# Fitting a minibinder to a molybdopterin oxidoreductase

Let's begin with a methionine. It sat on a helix of our target, a molybdopterin oxidoreductase from the Terrabacteria group, where three phenylalanines and another methionine from a 74-residue minibinder gathered around it. Every structure and binding effect here was computed rather than measured.

The target: MEVKEITCIVCPLGCRIKVEMEGGEIKSIKGYSCPKGLEYAKNEVTMPKRMVTTSVRAKGGHLPLLSVRTKEPVPKEKIHEIMLELAKIEVKAPVKIGDVIVKNILGTGVDVIATRNLYKKEVS

The starting binder: SEYFSEEEIEFFLEILEEEIKALGGKPEEDVEQAEEILFFYHEEMGVSKKQIKKFVERNQSFFGDDEELKKFLD

Predicted structure:
Amino acid sequence: MEVKEITCIVCPLGCRIKVEMEGGEIKSIKGYSCPKGLEYAKNEVTMPKRMVTTSVRAKGGHLPLLSVRTKEPVPKEKIHEIMLELAKIEVKAPVKIGDVIVKNILGTGVDVIATRNLYKKEVS
Amino acid sequence: SEYFSEEEIEFFLEILEEEIKALGGKPEEDVEQAEEILFFYHEEMGVSKKQIKKFVERNQSFFGDDEELKKFLD
Repeated sequence: MEVKEITCIVCPLGCRIKVEMEGGEIKSIKGYSCPKGLEYAKNEVTMPKRMVTTSVRAKGGHLPLLSVRTKEPVPKEKIHEIMLELAKIEVKAPVKIGDVIVKNILGTGVDVIATRNLYKKEVS
Repeated sequence: SEYFSEEEIEFFLEILEEEIKALGGKPEEDVEQAEEILFFYHEEMGVSKKQIKKFVERNQSFFGDDEELKKFLD
């Protein structure tokens, strides 16, 4: 039996909602004052989050691709859209590790950052 | 996986393979980074262990005899 406590943000009331869970199943939800608060609590406890890691296309660099990751976990349900969005990205060398490649990916509030340095091709 | 088509999975594996061929497998951190991406593809995108095993086998010069990868594929 797991108990999760959430502060509802759908209105200024700020209800403290308690959700009892067993085996990933919601057993009870208490403390909400409206249907929107109930829905908010259900979404918060059932929204697993994951780090995303992949490679994006690069131009002008010593490598044709750049490894990236989300700075924070993102909702698992958004991963498919995030991967498709990242598939459209083409970064231009140079890039330093930690540079923001995509800010606020798909409105998640999470940035995508470089996990590798990408140097310019030798041009001399 | 139901959310990623075979075509989408092949696309991402091809992109990773292109990066691997350009890297050449010299620094150990490059191999570890590619492994993290493969583990993510398996866990979150539905790429099978069989697909990853084939991917690793055709890129054996890059991955070498990595112990962590062998345990994963067992």

Besides that residue, target M83, the site included polar and hydrophobic strand residues and three arginines. The binder faced it mainly with its first two helices. All mutations were made in the binder, each trial building on the running best.

## 1. F11->I/F40->R

F11, on the first helix, rested against target A87. F40, on the second, lay among target V52, T53, I79 and M83. Predicted affinity was far lower, so the starting design stayed.

No reliable binding pose emerged. Arginine probably suited those largely hydrophobic surroundings badly, although the change at position 11 may have shared the blame.

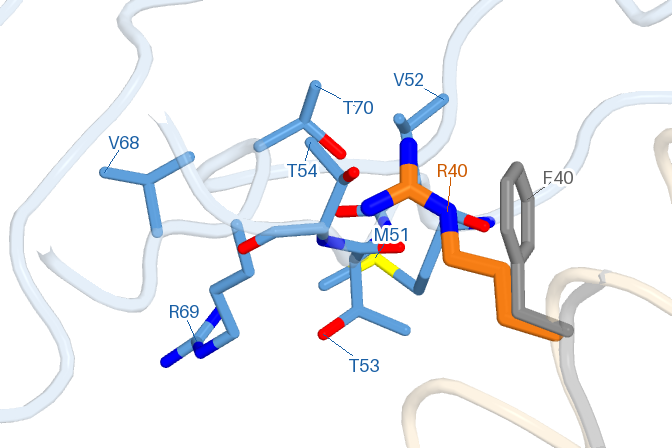
F40->R overlaid on the earlier pose near target V52, T53 and T54, with the old side chain gray, the new one orange and target residues blue. Each close-up shows one of several predicted models, with close polar atoms joined by dashes; the text goes by what most predictions agree on, which may be fewer bonds.

## 2. F12->Y/Q33->T

F12 touched target M83 and A87, while Q33, on the second helix, hydrogen-bonded to target S67, T115 and R116. This was a poorer predicted binder and was dropped.

Y12 kept its contact with target M83 and hydrogen-bonded to its backbone, but left A87. The shorter T33 only grazed target S67. Either loss could have mattered.

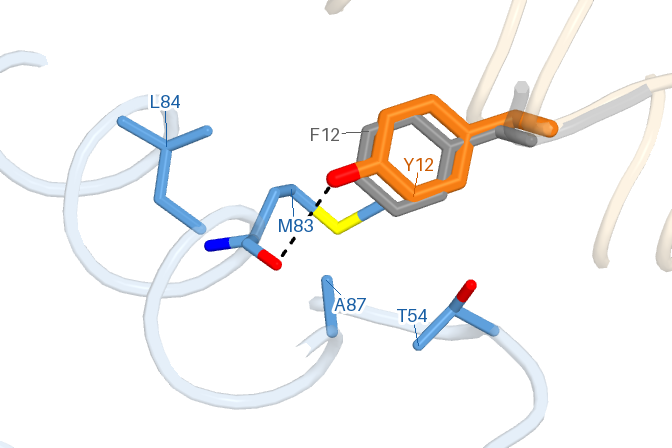
F12->Y beside target T54, M83, L84 and A87.

## 3. F11->V/F12->M

Now take the neighbouring phenylalanines together: both met target A87, and F12 also reached target M83. Replacing them was predicted to be severely damaging, and they stayed.

The variant could not be placed with confidence. Perhaps the smaller side chains covered the target's helix less well than two broad rings.

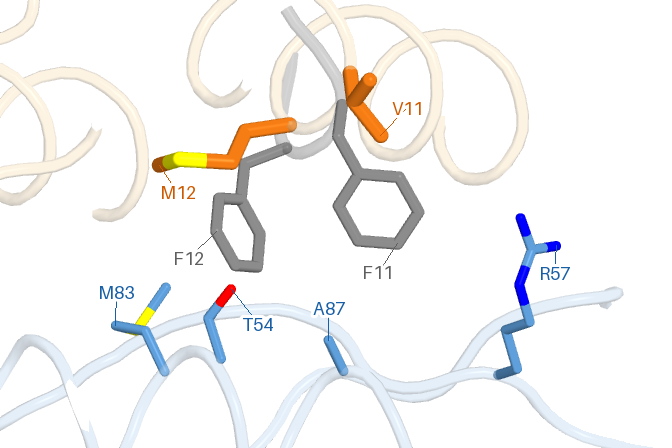
F11->V/F12->M overlaid on the earlier pose near target M83 and A87.

## 4. E2->N/I15->L/E44->D

E2, in the opening loop, had no regular partner. I15 touched target L65, and E44 lay against target I79 and formed a salt bridge with target R50. Predicted affinity was higher, and this became the running best.

L15 reached target R57 as well as L65, and D44 kept the glutamate's contacts, though Y3 lost a backbone hydrogen bond to target H80. Leucine's shape may have fitted the strands better, but its effect was not isolated.

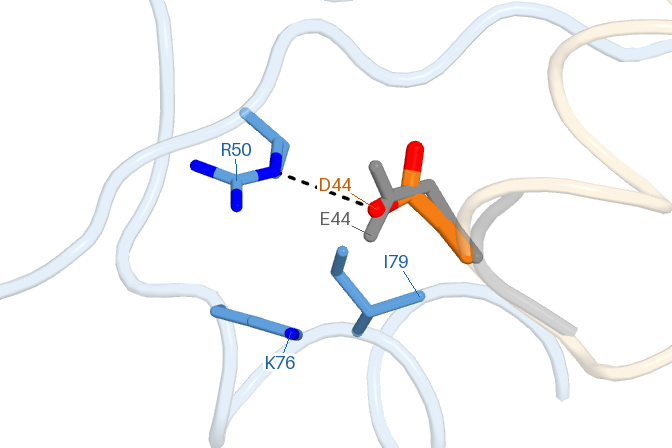
E44->D beside target R50, K76 and I79.

## 5. I9->K/D44->E

I9, on the first helix, made no lasting contact, while D44 met target R50 and I79. The pair was predicted to be advantageous and was carried forward.

K9 stayed off the target, and E44 kept the salt bridge. Elsewhere, E19 gained a hydrogen bond to target S67, Q33 gained one to the backbone of target T115, and F40 reached target M51. The mutated residues' own contacts did not explain the gain.

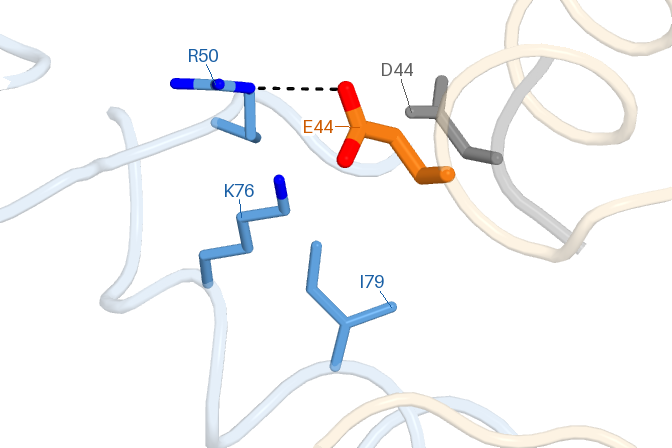
D44->E beside target R50, K76 and I79.

## 6. N2->E/L15->E

By now N2 hydrogen-bonded to the backbone of target K76, and L15 leaned on target R57 and L65. The variant was a far poorer predicted binder and was discarded.

It had no dependable pose. Even with an arginine nearby, burying a carboxylate against target L65 was probably costly. Glutamate at position 2 had been present at the start, making it the less likely culprit.

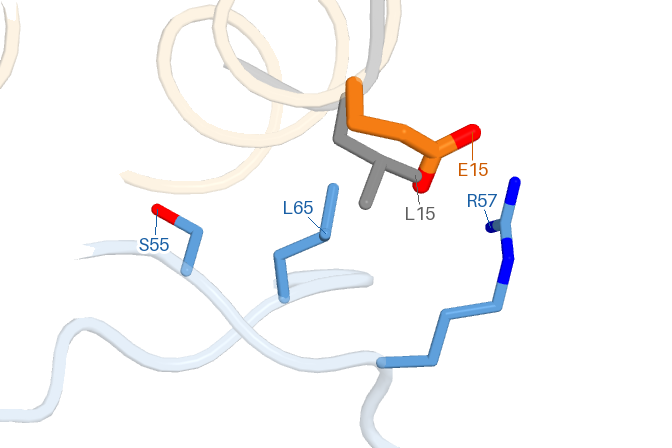
L15->E overlaid on the earlier pose near target S55, R57 and L65.

## 7. A22->Y/F40->T

A22, late in the first helix, touched target P64, and F40 spanned target M51, V52, T53, I79 and M83. Predicted affinity was much lower, so neither mutation was kept.

Y22 still met target P64, but T40 retained only target V52, and E18 and Y41 lost some packing. Threonine seemed too small to bridge strand and helix, though the bulky tyrosine may also have interfered.

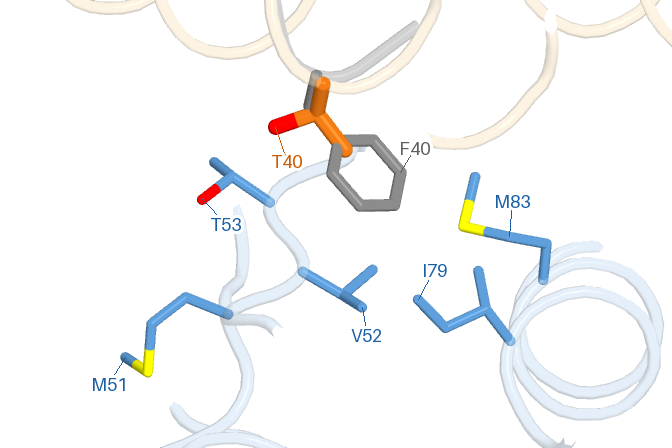
F40->T among target M51, V52, T53, I79 and M83.

## 8. E19->Q/L23->Q/E44->F

On the first helix, E19 hydrogen-bonded to target S55 and S67 and touched L65, while L23 met target L63 and R116. E44 paired with target R50. The combination was predicted to be strongly damaging and was set aside.

Q19 preserved its contacts, but Q23 lost target R116, and F44 packed without a salt bridge. E18 and Q33 also shed contacts. Removing two negative charges opposite an arginine-rich surface was one plausible cause.

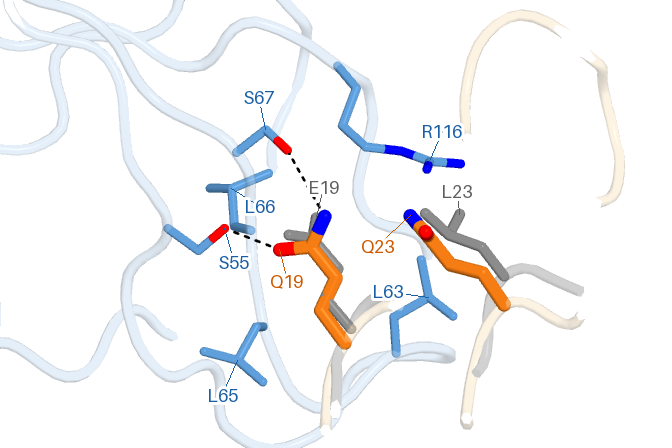
E19->Q/L23->Q near target S55, L63, L65, S67 and R116.

## 9. Y3->E/P27->N/Q33->L/K71->E

Y3 brushed target H80, and Q33 hydrogen-bonded to target S67 and T115. P27, in a loop, and K71, on the fourth helix, had no regular partners. The mutations were predicted to be tolerated, without displacing the running best.

Notice that L33 only skimmed the target. The glutamine's hydrogen bonds appeared dispensable, unless new contacts from S1 and N2 to target H80 and E77 compensated.

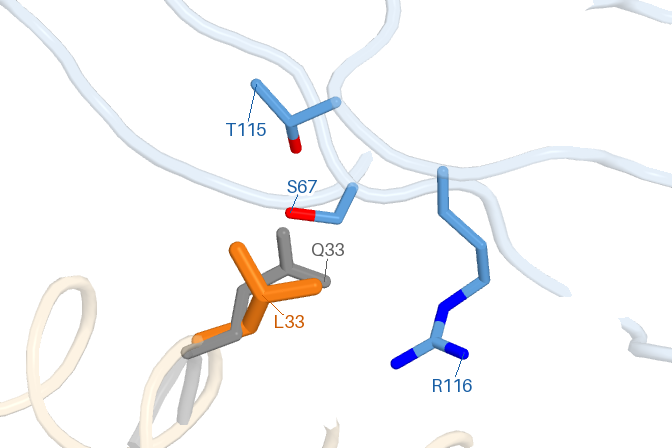
Q33->L beside target S67, T115 and R116.

## 10. A22->L/M45->D

A22 sat against target P64, and M45, on the second helix, against target M83. Predicted affinity was far lower, and the running best stood.

No trustworthy pose was found. Aspartate was probably a poor neighbour for the hydrophobic methionine, but crowding at position 22 was again possible.

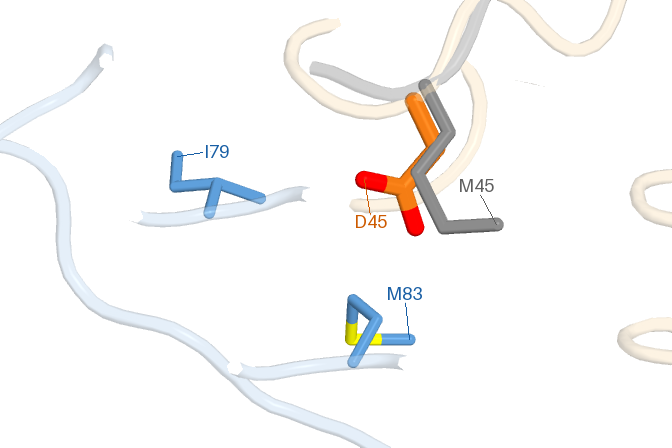
M45->D overlaid on the earlier pose near target I79 and M83.

## 11. Q33->I/E44->D/Q51->R/F55->L

Q33 hydrogen-bonded to target S67 and T115, and E44 paired with target R50. Binder Q51 and F55, on the third helix, lay outside the interface. This was a better predicted binder and became the running best.

I33 made only glancing contacts, and D44 held the salt bridge. E19 traded a hydrogen bond to target S67 for a salt bridge with target R116. That pairing may have helped, but we cannot credit any single mutation.

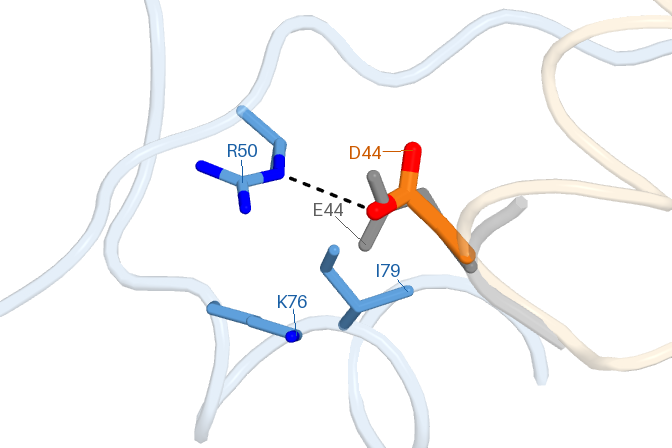
E44->D with target R50, K76 and I79.

## 12. E67->K/K70->Q

Both residues sat on the binder's fourth helix, without lasting target contacts. Predicted affinity was essentially unchanged, and the mutations were not kept.

Neither replacement engaged the target, which probably explained why even a charge reversal mattered little.

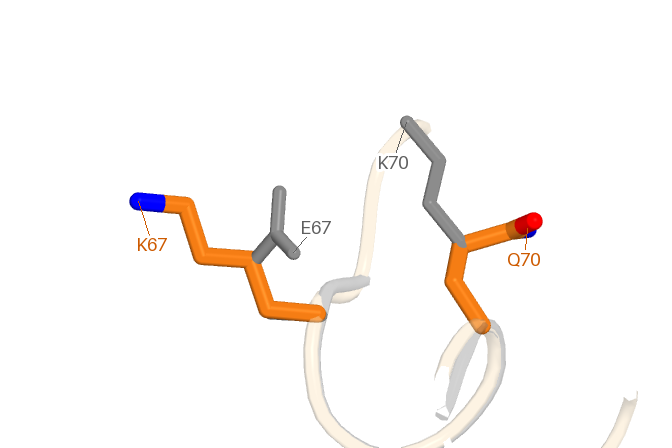
E67->K/K70->Q, with no target residue close enough to draw.

## 13. L23->I/D44->E/K71->D

L23 touched target L63 and R116, D44 met target R50 and I79, and K71 had no partner. The set was predicted to be tolerated, but was not adopted.

I23 kept only target L63, while E44 maintained the salt bridge. Charge seemed to matter more than length at position 44.

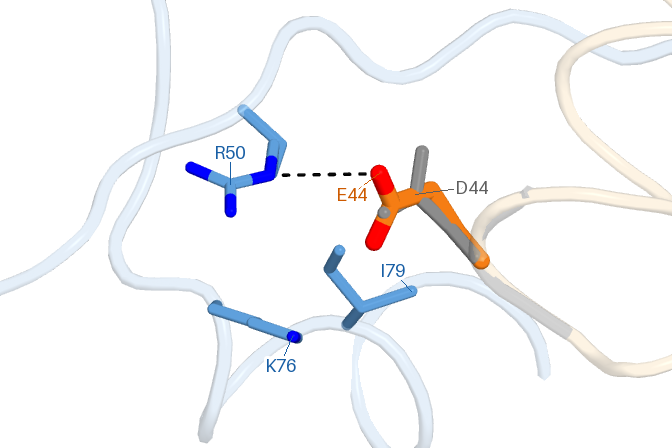
D44->E with target R50, K76 and I79.

## 14. S1->E/L15->M/E19->M/M45->I

S1 had no regular contact, L15 touched target L65, and M45 touched target M83. E19 made polar links to target S55, R116 and the S67 backbone. Predicted affinity was lower, and the variant was dropped.

M15 added contacts with target V56 and R57, and I45 still met target M83. M19 lay against target L65 and S67, but without the polar links. The extra packing perhaps could not repay their loss.

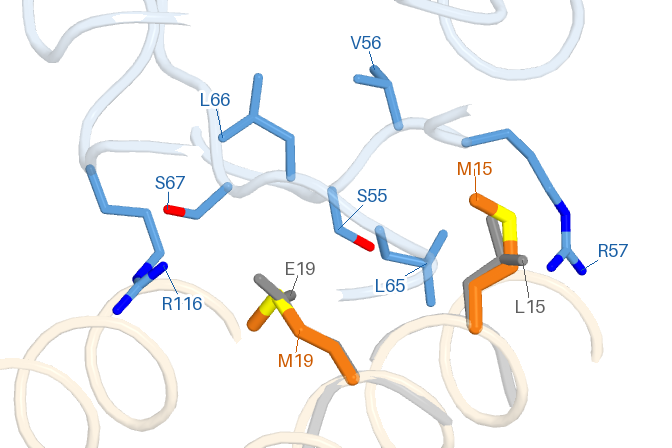
L15->M/E19->M near target S55, R57, L65, S67 and R116.

## 15. G25->K/F39->Y

Neither G25, in a loop, nor F39, on the second helix, consistently touched the target. The variant was a comparable predicted binder, and the running best remained.

The new side chains also stayed clear, presumably leaving the interface undisturbed.

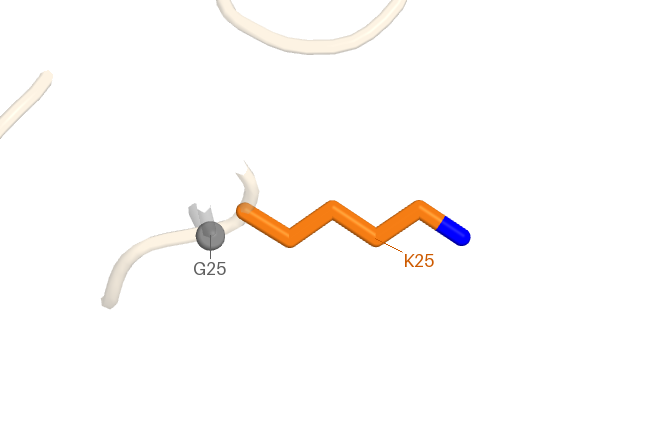
G25->K, with no target residue near enough to show.

## 16. F12->R/I33->W/Y41->S/M45->Y

F12 and M45 both met target M83, with F12 also reaching target A87. I33 grazed target S67, T115 and R116, and Y41 packed against and hydrogen-bonded to target T54. The mutations were predicted to be highly damaging and were rejected.

No convincing pose remained. Charge beside target M83, added bulk or the loss of Y41 could each have contributed.

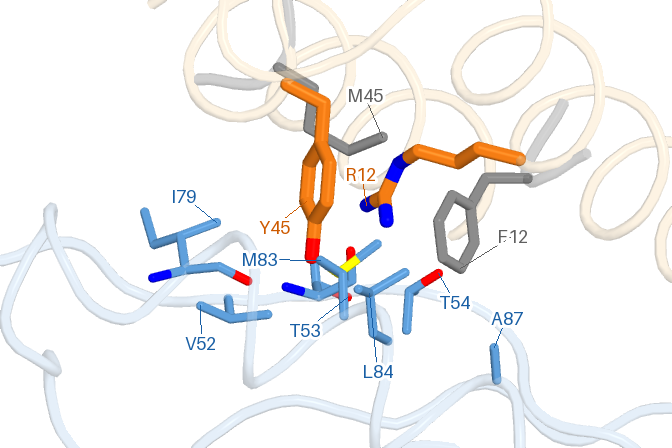
F12->R/M45->Y overlaid on the earlier pose near target T54, I79, M83 and A87.

## What the target wanted

The overall best came from trial 11 and was a far better predicted binder than the start, with a confidently modelled interface. It carried E2->N/I9->K/I15->L/Q33->I/E44->D/Q51->R/F55->L.

Its sequence: SNYFSEEEKEFFLELLEEEIKALGGKPEEDVEIAEEILFFYHEDMGVSKKRIKKLVERNQSFFGDDEELKKFLD

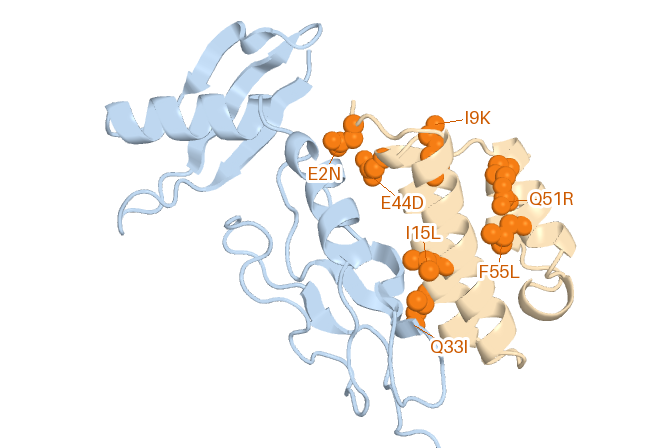
The final complex, with the target pale blue, the binder pale orange and side chains that differ from the start as orange spheres.

So what should you take away? Since mutations always came in groups, these lessons are inferences. The predictions favored hydrophobic cover over target I79, M83 and A87, supplied by binder F11, F12, F40 and M45, along with the untested F4. Over the strands, they favored leucine at binder position 15 and a hydrophobic residue at 23, with Y41 meeting target T54.

They also favored acids facing the arginines: binder E19 near target S55 and R116, and either aspartate or glutamate at 44 for target R50. Binder E18 and D30 made further salt bridges but were never varied. Position 33 accepted leucine or isoleucine in place of a hydrogen-bonding glutamine.

The changes to avoid, as the predictions had it, were shrinking the interface's aromatic rings, removing the acids at 19 and 44, putting charge at 12, 15, 40 or 45, and possibly enlarging A22.